# Side-chain swaps in a nanobody against a Beggiatoa DUF4426 protein

The target is a DUF4426 domain-containing protein from Beggiatoa.

Target sequence: MRVLIYGFYALLLLTVSVKAEQAVFGDYVVHYAAIPTVAIPEEMAKKYQIMQGAHYGLLNVSVFQTAKEGADKAVFANISATMREANGKEQEILLRLVQETGISYVGVFPFREGASLTFTLMVDPNLQGTVQQITFSQSFFSD

Starting nanobody, numbered sequentially along the chain: DVQLVESGGGLVQPGGSLRLSCAASESISSIKLIAWYRQGPGEQRELVAVIFINGQPGYADSVKGRFTISRDNAKNMVYLLMSNLRPEDTAVYYCNRGRGGPWGQGTQVTVSS

In silico complex, binder last:
Amino acid sequence: MRVLIYGFYALLLLTVSVKAEQAVFGDYVVHYAAIPTVAIPEEMAKKYQIMQGAHYGLLNVSVFQTAKEGADKAVFANISATMREANGKEQEILLRLVQETGISYVGVFPFREGASLTFTLMVDPNLQGTVQQITFSQSFFSD
Amino acid sequence: DVQLVESGGGLVQPGGSLRLSCAASESISSIKLIAWYRQGPGEQRELVAVIFINGQPGYADSVKGRFTISRDNAKNMVYLLMSNLRPEDTAVYYCNRGRGGPWGQGTQVTVSS
């Protein structure tokens, strides 16, 4: 149930069985996922102008404020993201806002077949000036 | 450091309109985002609207459909066009790079009959 709900809020994960990751910072929850762009339904990628290719991934980040009652509320955030391979060449992932029924930040990144990438997200939930860091690693394959 | 100065506030009747201006001391063309906040009497400061470097806006639910944020990189200006104003929009309005400060003096908006 929760996985399907988070998959729905993660704009580009609606049709893919992907385990969404999360990090909790006080009253805020950050959901993040990185997937190969070929896993995105073609109509969705076209709608949101996401370039698809065998060696491109999509980073998707969403931030929520925990509600005492009802559903958590999507909030804006200041988010920057970088990635690097094991030997430390860091690249920025340029994120852009996608806002429909929720708030998502998406960015396309290149990967080499089978590369293990380490992502660093710097997140300021609700633009309050309190930056939080998330680090995670994931390997990518074109198919 | 970029300094941002707010202006354009005033007294307006319910249903009226105002345009707030946020003037930057230097180029904003490379600034990732600029946001408007407000603080009403006895209230905490809240985010109102944000405009990202690519021109995409974002709005708090309480102002969506009534407020329009825009940026003019050539003039180093960010604007908040407020329409259909309500008494609950009464506040001091601030613009900021979304870094939790520094805060300017703000510009007072008062919506009163």
């Amino acid at each position: 149930m929760r996985v399907l709900i988070y998959g729905f809020y993660a704009l580009l994960l609606l049709t893919v069985s992907v385990k969404a990751e999360q990090a909790v910072f006080g009253d805020y929850v950050v959901h993040y996922a990185a997937i190969p762009t070929v896993a995105i339904p073609e109509e969705m990628a076209k709608k949101y102008q996401i370039m698809q290719g065998a060696h491109y991934g999509l980073l998707n980040v969403s931030v929520f404020q925990t509600a005492k009652e009802g559903a958590d509320k999507a909030v804006f955030a200041n988010i920057s993201a970088t990635m690097r391979e094991a030997n430390g060449k860091e690249q920025e992932i340029l994120l852009r806002l996608v806002q429909e029924t929720g708030i998502s930040y998406v960015g396309v990144f290149p990967f080499r077949e089978g590369a293990s990438l380490t992502f660093t997200l710097m997140v300021d939930p609700n633009l309050q000036g309190t930056v939080q860091q998330i680090t995670f690693s994931q390997s990518f394959f074109s198919d | 450091d970029v300094q941002l100065v707010e202006s354009g506030g005033g007294l307006v009747q319910p249903g009226g309109s105002l345009r707030l201006s946020c003037a930057a001391s230097e180029s904003i063309s490379s600034i990732k985002l600029i946001a408007w906040y407000r603080q009403g009497p006895g209230e905490q400061r809240e985010l109102v609207a944000v405009i990202f470097i690519n021109g995409q806006p974002g709005y708090a639910d309480s102002v969506k459909g009534r407020f329009t944020i825009s940026r003019d990189n050539a003039k180093n200006m960010v604007y908040l066009l407020m329409s259909n104003l309500r008494p609950e929009d009464t506040a001091v309005y601030y613009c900021n790079r979304g870094r939790g400060g520094p805060w300017g003096q703000g510009t007072q908006v008062t919506v009163s009959s």

Every structure and outcome here is a computed prediction rather than a laboratory measurement.

## N54H

The N54H form of the binder is predicted to grip the target less tightly than its parent, the starting design. In CDR2, Asn54 grazes target Arg96, whereas histidine grazes target Leu94. The backbone of binder Tyr59 gains a hydrogen bond to target Gln99, but binder Gln56 stops packing against target Leu97, a loss that may outweigh the gain. The swap is dropped.

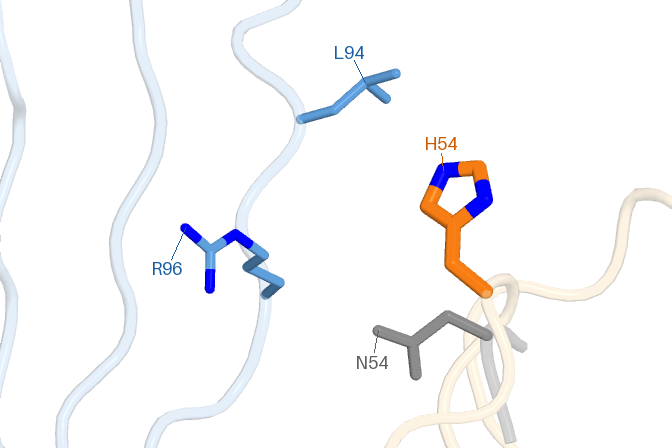
N54H beside target Leu94 and Arg96, with the old side chain gray, the new one orange and target residues blue. The close-ups each come from a single predicted structure, whose polar contacts are dashed; only those that persist from model to model count as bonds in the text.

## L33V/F52Y

The L33V/F52Y mutant's modelled grip is far tighter than before. In CDR1, valine keeps leucine's packing against target Asn78 and Leu127. In CDR2, Phe52 lies against target Leu97 and Tyr105, while tyrosine packs against Tyr105 and hydrogen-bonds to it and to the target's Ala77 backbone.

Elsewhere, hydrogen bonds form between the binder's Tyr59 backbone and target Gln99, and between binder Lys64 and the target's Glu100 backbone. Binder Lys32 loses its bond to target Asn78, and target Leu127 loses a backbone bond from binder Tyr37 and packing from binder Val50. The new hydroxyl plausibly helps, but this mutant cannot separate the swaps. Both pass into the new parent.

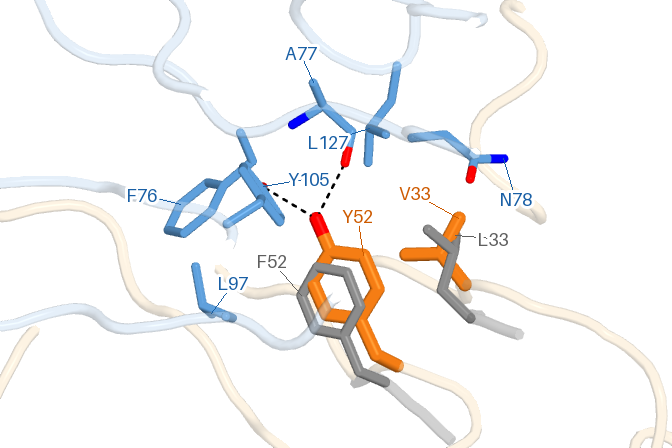
L33V/F52Y with target Ala77, Asn78, Leu97, Tyr105 and Leu127.

## K32Y

The K32Y mutant underperforms the parent in predicted binding. Lys32 in CDR1 lightly contacts target Asn78, Ile79 and Ser80, and tyrosine retains only a glancing contact with Asn78. The ring appears to add bulk without finding a partner, and it is not kept.

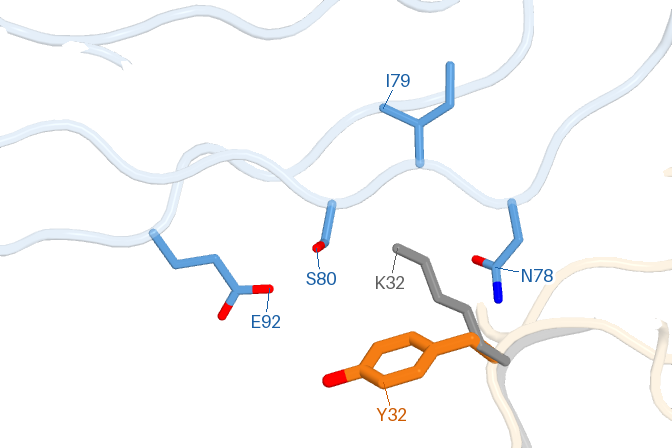
K32Y with target Asn78, Ile79, Ser80 and Glu92.

## K32N

The K32N mutant's affinity is expected to rise above the parent's. Lysine's loose contacts give way to hydrogen bonds with target Asn78 and the target's Ile79 backbone. A short amide, able to both donate and accept, likely suits the polar groups of this strand and has less flexibility to lose than lysine. This mutant becomes the parent.

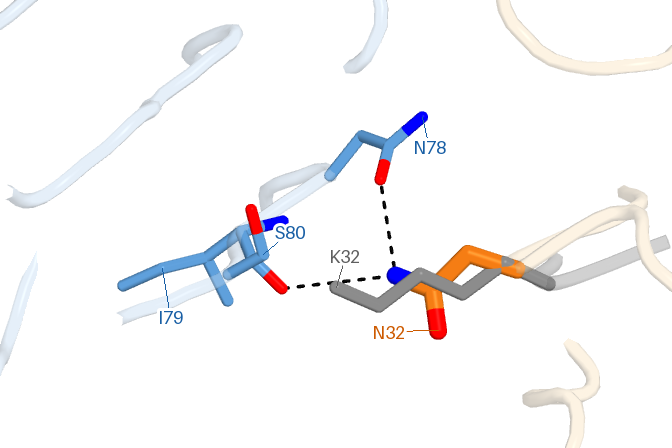
K32N with target Asn78, Ile79 and Ser80.

## Y52F

Y52F is predicted to render the binder far less potent at binding the target. The ring still rests against target Tyr105, and now Leu97, but the hydrogen bonds to Tyr105 and the target's Ala77 backbone disappear. Because only the hydroxyl is removed, this reversal points to those bonds as a major contribution. The parent keeps Tyr52.

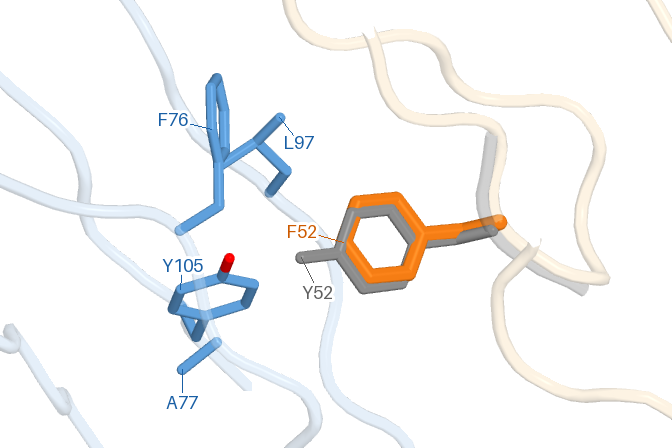
Y52F with target Phe76, Ala77, Leu97 and Tyr105.

## A35V

The A35V form is computed to grip about as tightly as the parent. Either side chain at this CDR1 position only skims target Leu127. That leucine gains a backbone-to-backbone hydrogen bond with binder Gly100 and loses packing from binder Leu47, changes that may cancel. Ala35 stays in the binder.

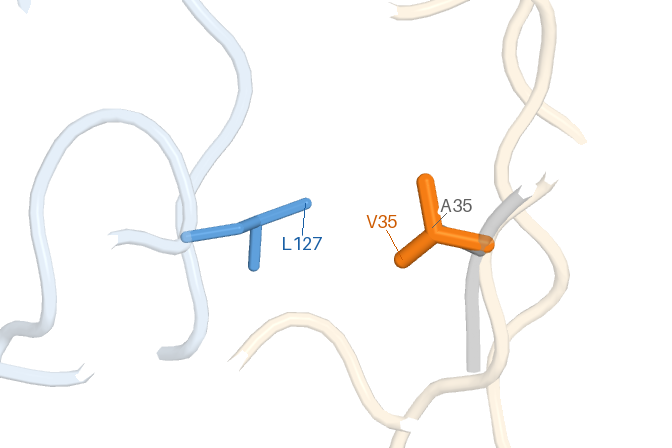
A35V with target Leu127.

## Y52F/P57A

The Y52F/P57A mutant's predicted grip is far looser than the parent's. In the parent, Tyr52 hydrogen-bonds to target Ala77 and Tyr105, and Pro57 in CDR2 brushes target Leu97. The mutant cannot be placed reliably, so its contacts are unknown. Losing the hydroxyl is already costly alone, and whether losing proline's rigidity adds to that is unresolved. Neither swap is retained.

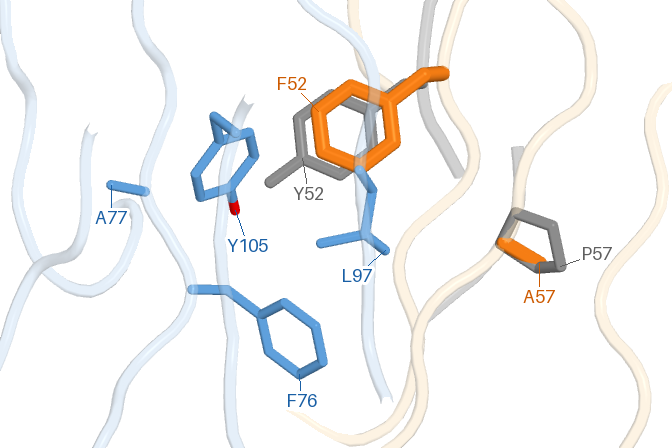
Y52F/P57A with target Phe76, Ala77, Leu97 and Tyr105.

## G100T

The G100T mutant's modelled binding roughly parallels the parent's. Like glycine, threonine at this CDR3 position makes only faint contact with the target loop from Leu127 to Gly129. Binder Arg99 gains packing and hydrogen bonds with target Asn126, perhaps offset as binder Leu47 stops packing against target Leu127. The parent is unchanged.

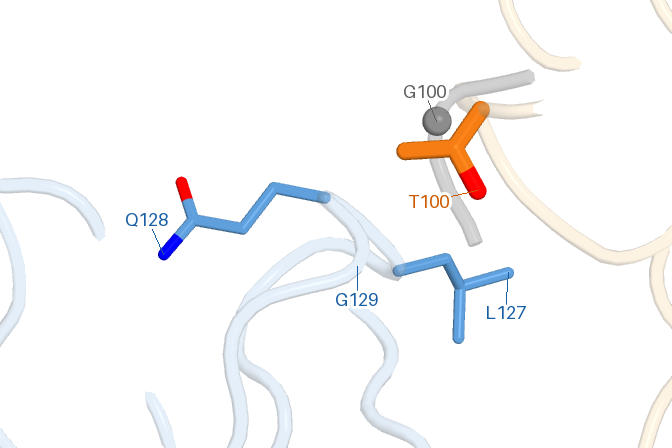
G100T with target Leu127, Gln128 and Gly129.

## Q56L

The Q56L mutant's affinity is expected to sink below the parent's. Gln56 in CDR2 lies against target Arg96 and Leu97 and hydrogen-bonds to the latter's backbone. Leucine keeps only the Arg96 packing, although binder Tyr52 now rests against target Leu97. A purely hydrocarbon side chain cannot supply the backbone bond, which probably explains the decline. Glutamine is retained.

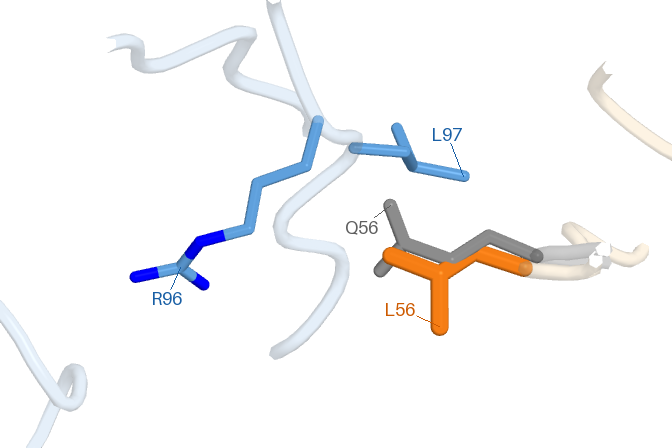
Q56L with target Arg96 and Leu97.

## V33A

V33A renders the binder less potent in predicted binding. Valine sits against target Asn78 and Leu127, whereas alanine scarcely reaches either. Removing the branched methyl groups likely leaves this space underfilled, and the swap is discarded.

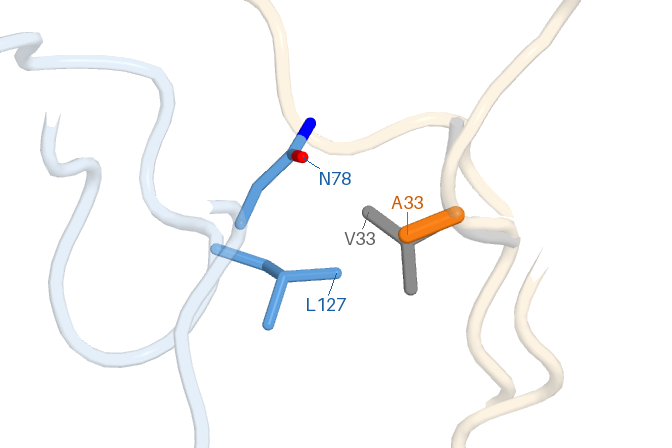
V33A with target Asn78 and Leu127.

## N32F/Y52D

The N32F/Y52D form is predicted to grip about as tightly as the parent. Binder position 32 exchanges its hydrogen bonds for packing against target Ile79, Leu95 and Tyr105. Binder position 52 gives up target Ala77 and Tyr105, instead touching target Leu97 and bonding to its backbone.

Binder Asn54 gains a bond to the target's Leu95 backbone and packing against target Arg96, while binder Gly100 gains a backbone bond with target Leu127. In return, binder Val33 stops packing against that leucine, and binder Gln56 loses its packing with target Arg96 and its bond to target Leu97. The new ring may take over some of the old ring's role, though the individual effects cannot be separated. The parent stands.

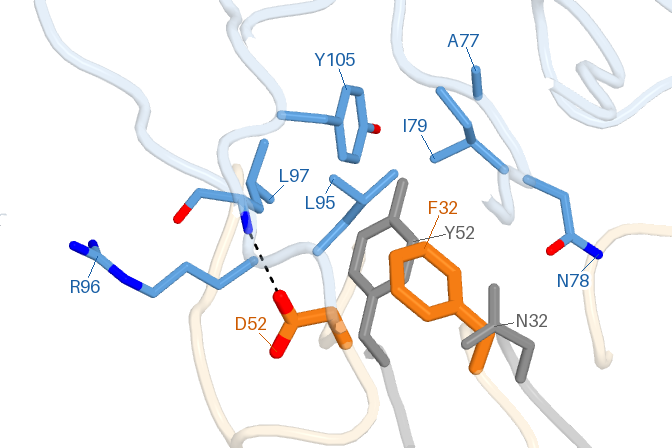
N32F/Y52D with target Ala77, Asn78, Ile79, Leu95, Leu97 and Tyr105.

## V33N

The V33N mutant's computed grip is looser than the parent's. The binder docks differently, and valine's packing against target Asn78 and Leu127 is replaced by hydrogen bonds to Asn78 and the target's Ile79 backbone. The parent's Asn32 already serves those partners, so the swap may sacrifice nonpolar contact for little return. Valine stays.

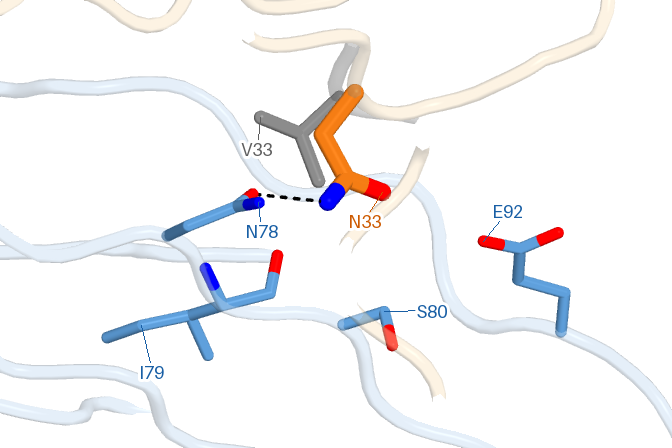
V33N with target Asn78, Ile79, Ser80 and Glu92, the old binder overlaid on the new pose.

## V33L/G98A

The V33L/G98A mutant greatly underperforms the parent in predicted binding. Leucine meets target Asn78 and Leu127 as valine does. In CDR3, alanine packs against target Leu127, where glycine only skirts target Asp124 and Leu127 to Gly129. These contacts do not explain the loss, and neither swap can be blamed alone. Both are dropped.

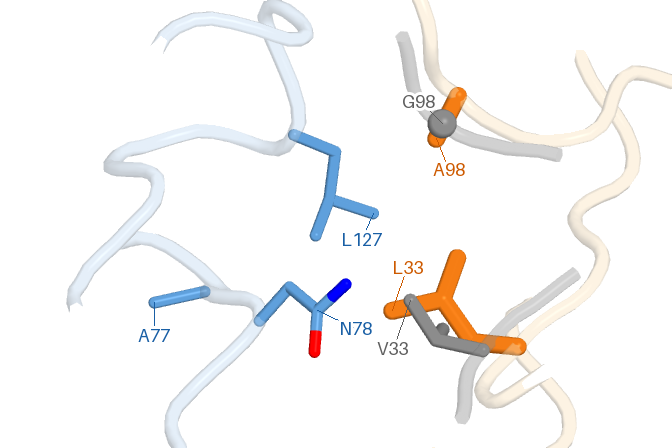
V33L/G98A with target Ala77, Asn78 and Leu127.

## G58W

The G58W mutant's affinity is expected to fall far below the parent's. Gly58 in CDR2 lies just within reach of target Phe76, Leu97 and Gln99, and with tryptophan no dependable binding arrangement emerges. The large indole may not fit there, or the backbone may need glycine's flexibility. Glycine is kept.

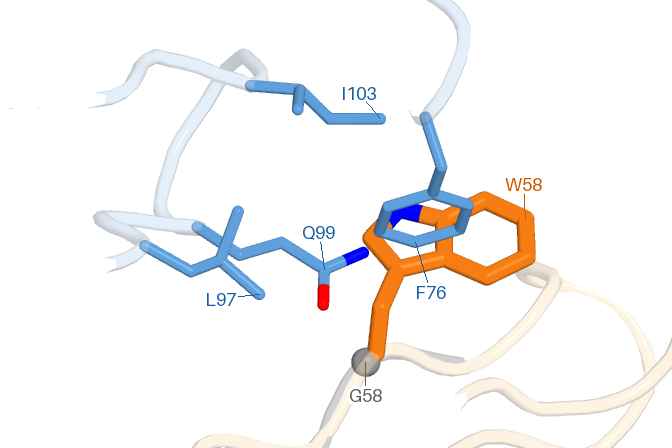
G58W overlaid on the parent's pose, with target Phe76, Leu97, Gln99 and Ile103.

## V33S/A35L

V33S/A35L is predicted to make the binder far less potent at binding. The parent's Val33 rests against target Asn78 and Leu127, with its Ala35 grazing the same leucine, but the mutant's placement is too uncertain to assign contacts. Serine may remove useful packing, the larger residue at 35 may crowd the site, or both. Neither is carried forward.

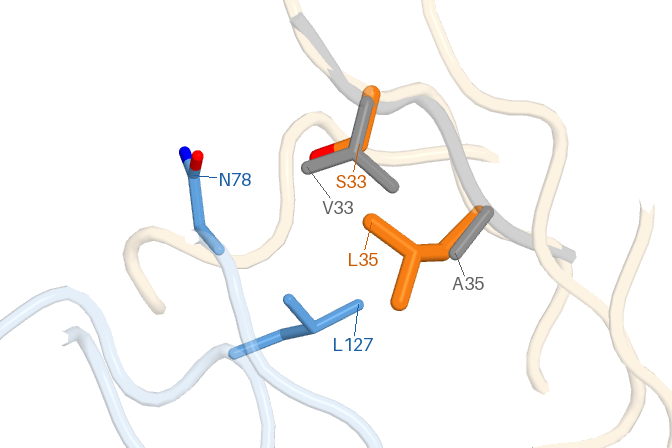
V33S/A35L overlaid on the parent's pose, with target Asn78 and Leu127.

## G98N

The G98N form is predicted to grip the target more tightly than the parent. Glycine's faint contacts give way to asparagine packing against target Leu127 and Gly129. Neighboring binder Arg99 gains a hydrogen bond to the target's Asn126 backbone, along with packing and a backbone-to-backbone bond with target Leu127. The added side chain may help seat CDR3 along this loop, and it is retained.

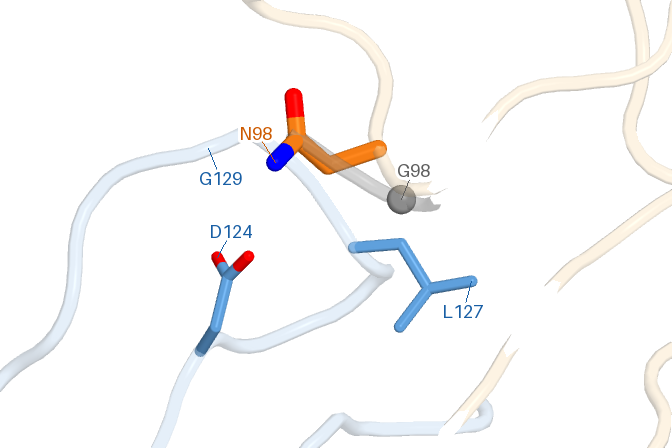
G98N with target Asp124, Leu127 and Gly129.

## K32N/L33V/F52Y/G98N

The best design overall combines these four swaps. Its interface is modelled with confidence, and its predicted binding is far better than the starting nanobody's.

Final sequence: DVQLVESGGGLVQPGGSLRLSCAASESISSINVIAWYRQGPGEQRELVAVIYINGQPGYADSVKGRFTISRDNAKNMVYLLMSNLRPEDTAVYYCNRNRGGPWGQGTQVTVSS

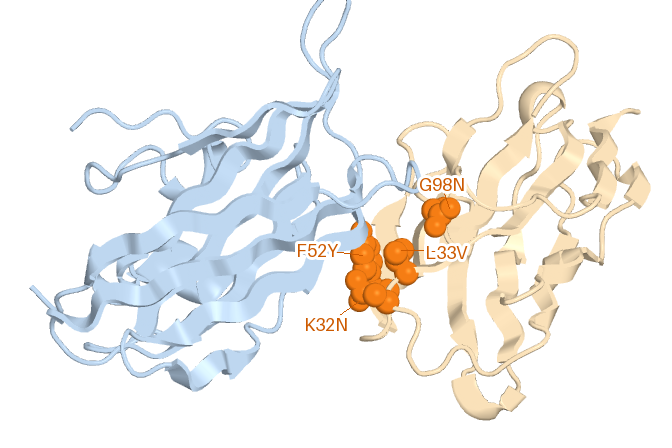
The whole final complex, with the target pale blue, the binder pale orange and side chains that differ from the start as orange spheres.

The predictions favor a binder that hydrogen-bonds to the target's backbone while covering nearby nonpolar side chains. The clearest preference is tyrosine at binder position 52, linking target Ala77 and Tyr105. Amides are favored at binder positions 32, 56 and 98: asparagine bonding to target Asn78, glutamine bonding to the target's Leu97 backbone, and asparagine resting on target Leu127 and Gly129. Binder position 33 favors compact, nonpolar valine against target Asn78 and Leu127. In support, binder Leu47 and Val50 cover target Phe76, binder Tyr59 bonds through its backbone to target Gln99, and binder Arg99 and Gly100 bond along the target backbone from Asn126 to Gln128.

The predictions disfavor removing the hydroxyl at binder position 52 or the amide at 56, alanine or asparagine at 33, tyrosine at 32, histidine at 54 and tryptophan at 58. Phenylalanine at 32 paired with aspartate at 52 is a comparable alternative with no clear gain. New hydrogen bonds alone do not ensure better predicted binding, so each should be weighed against the packing it displaces.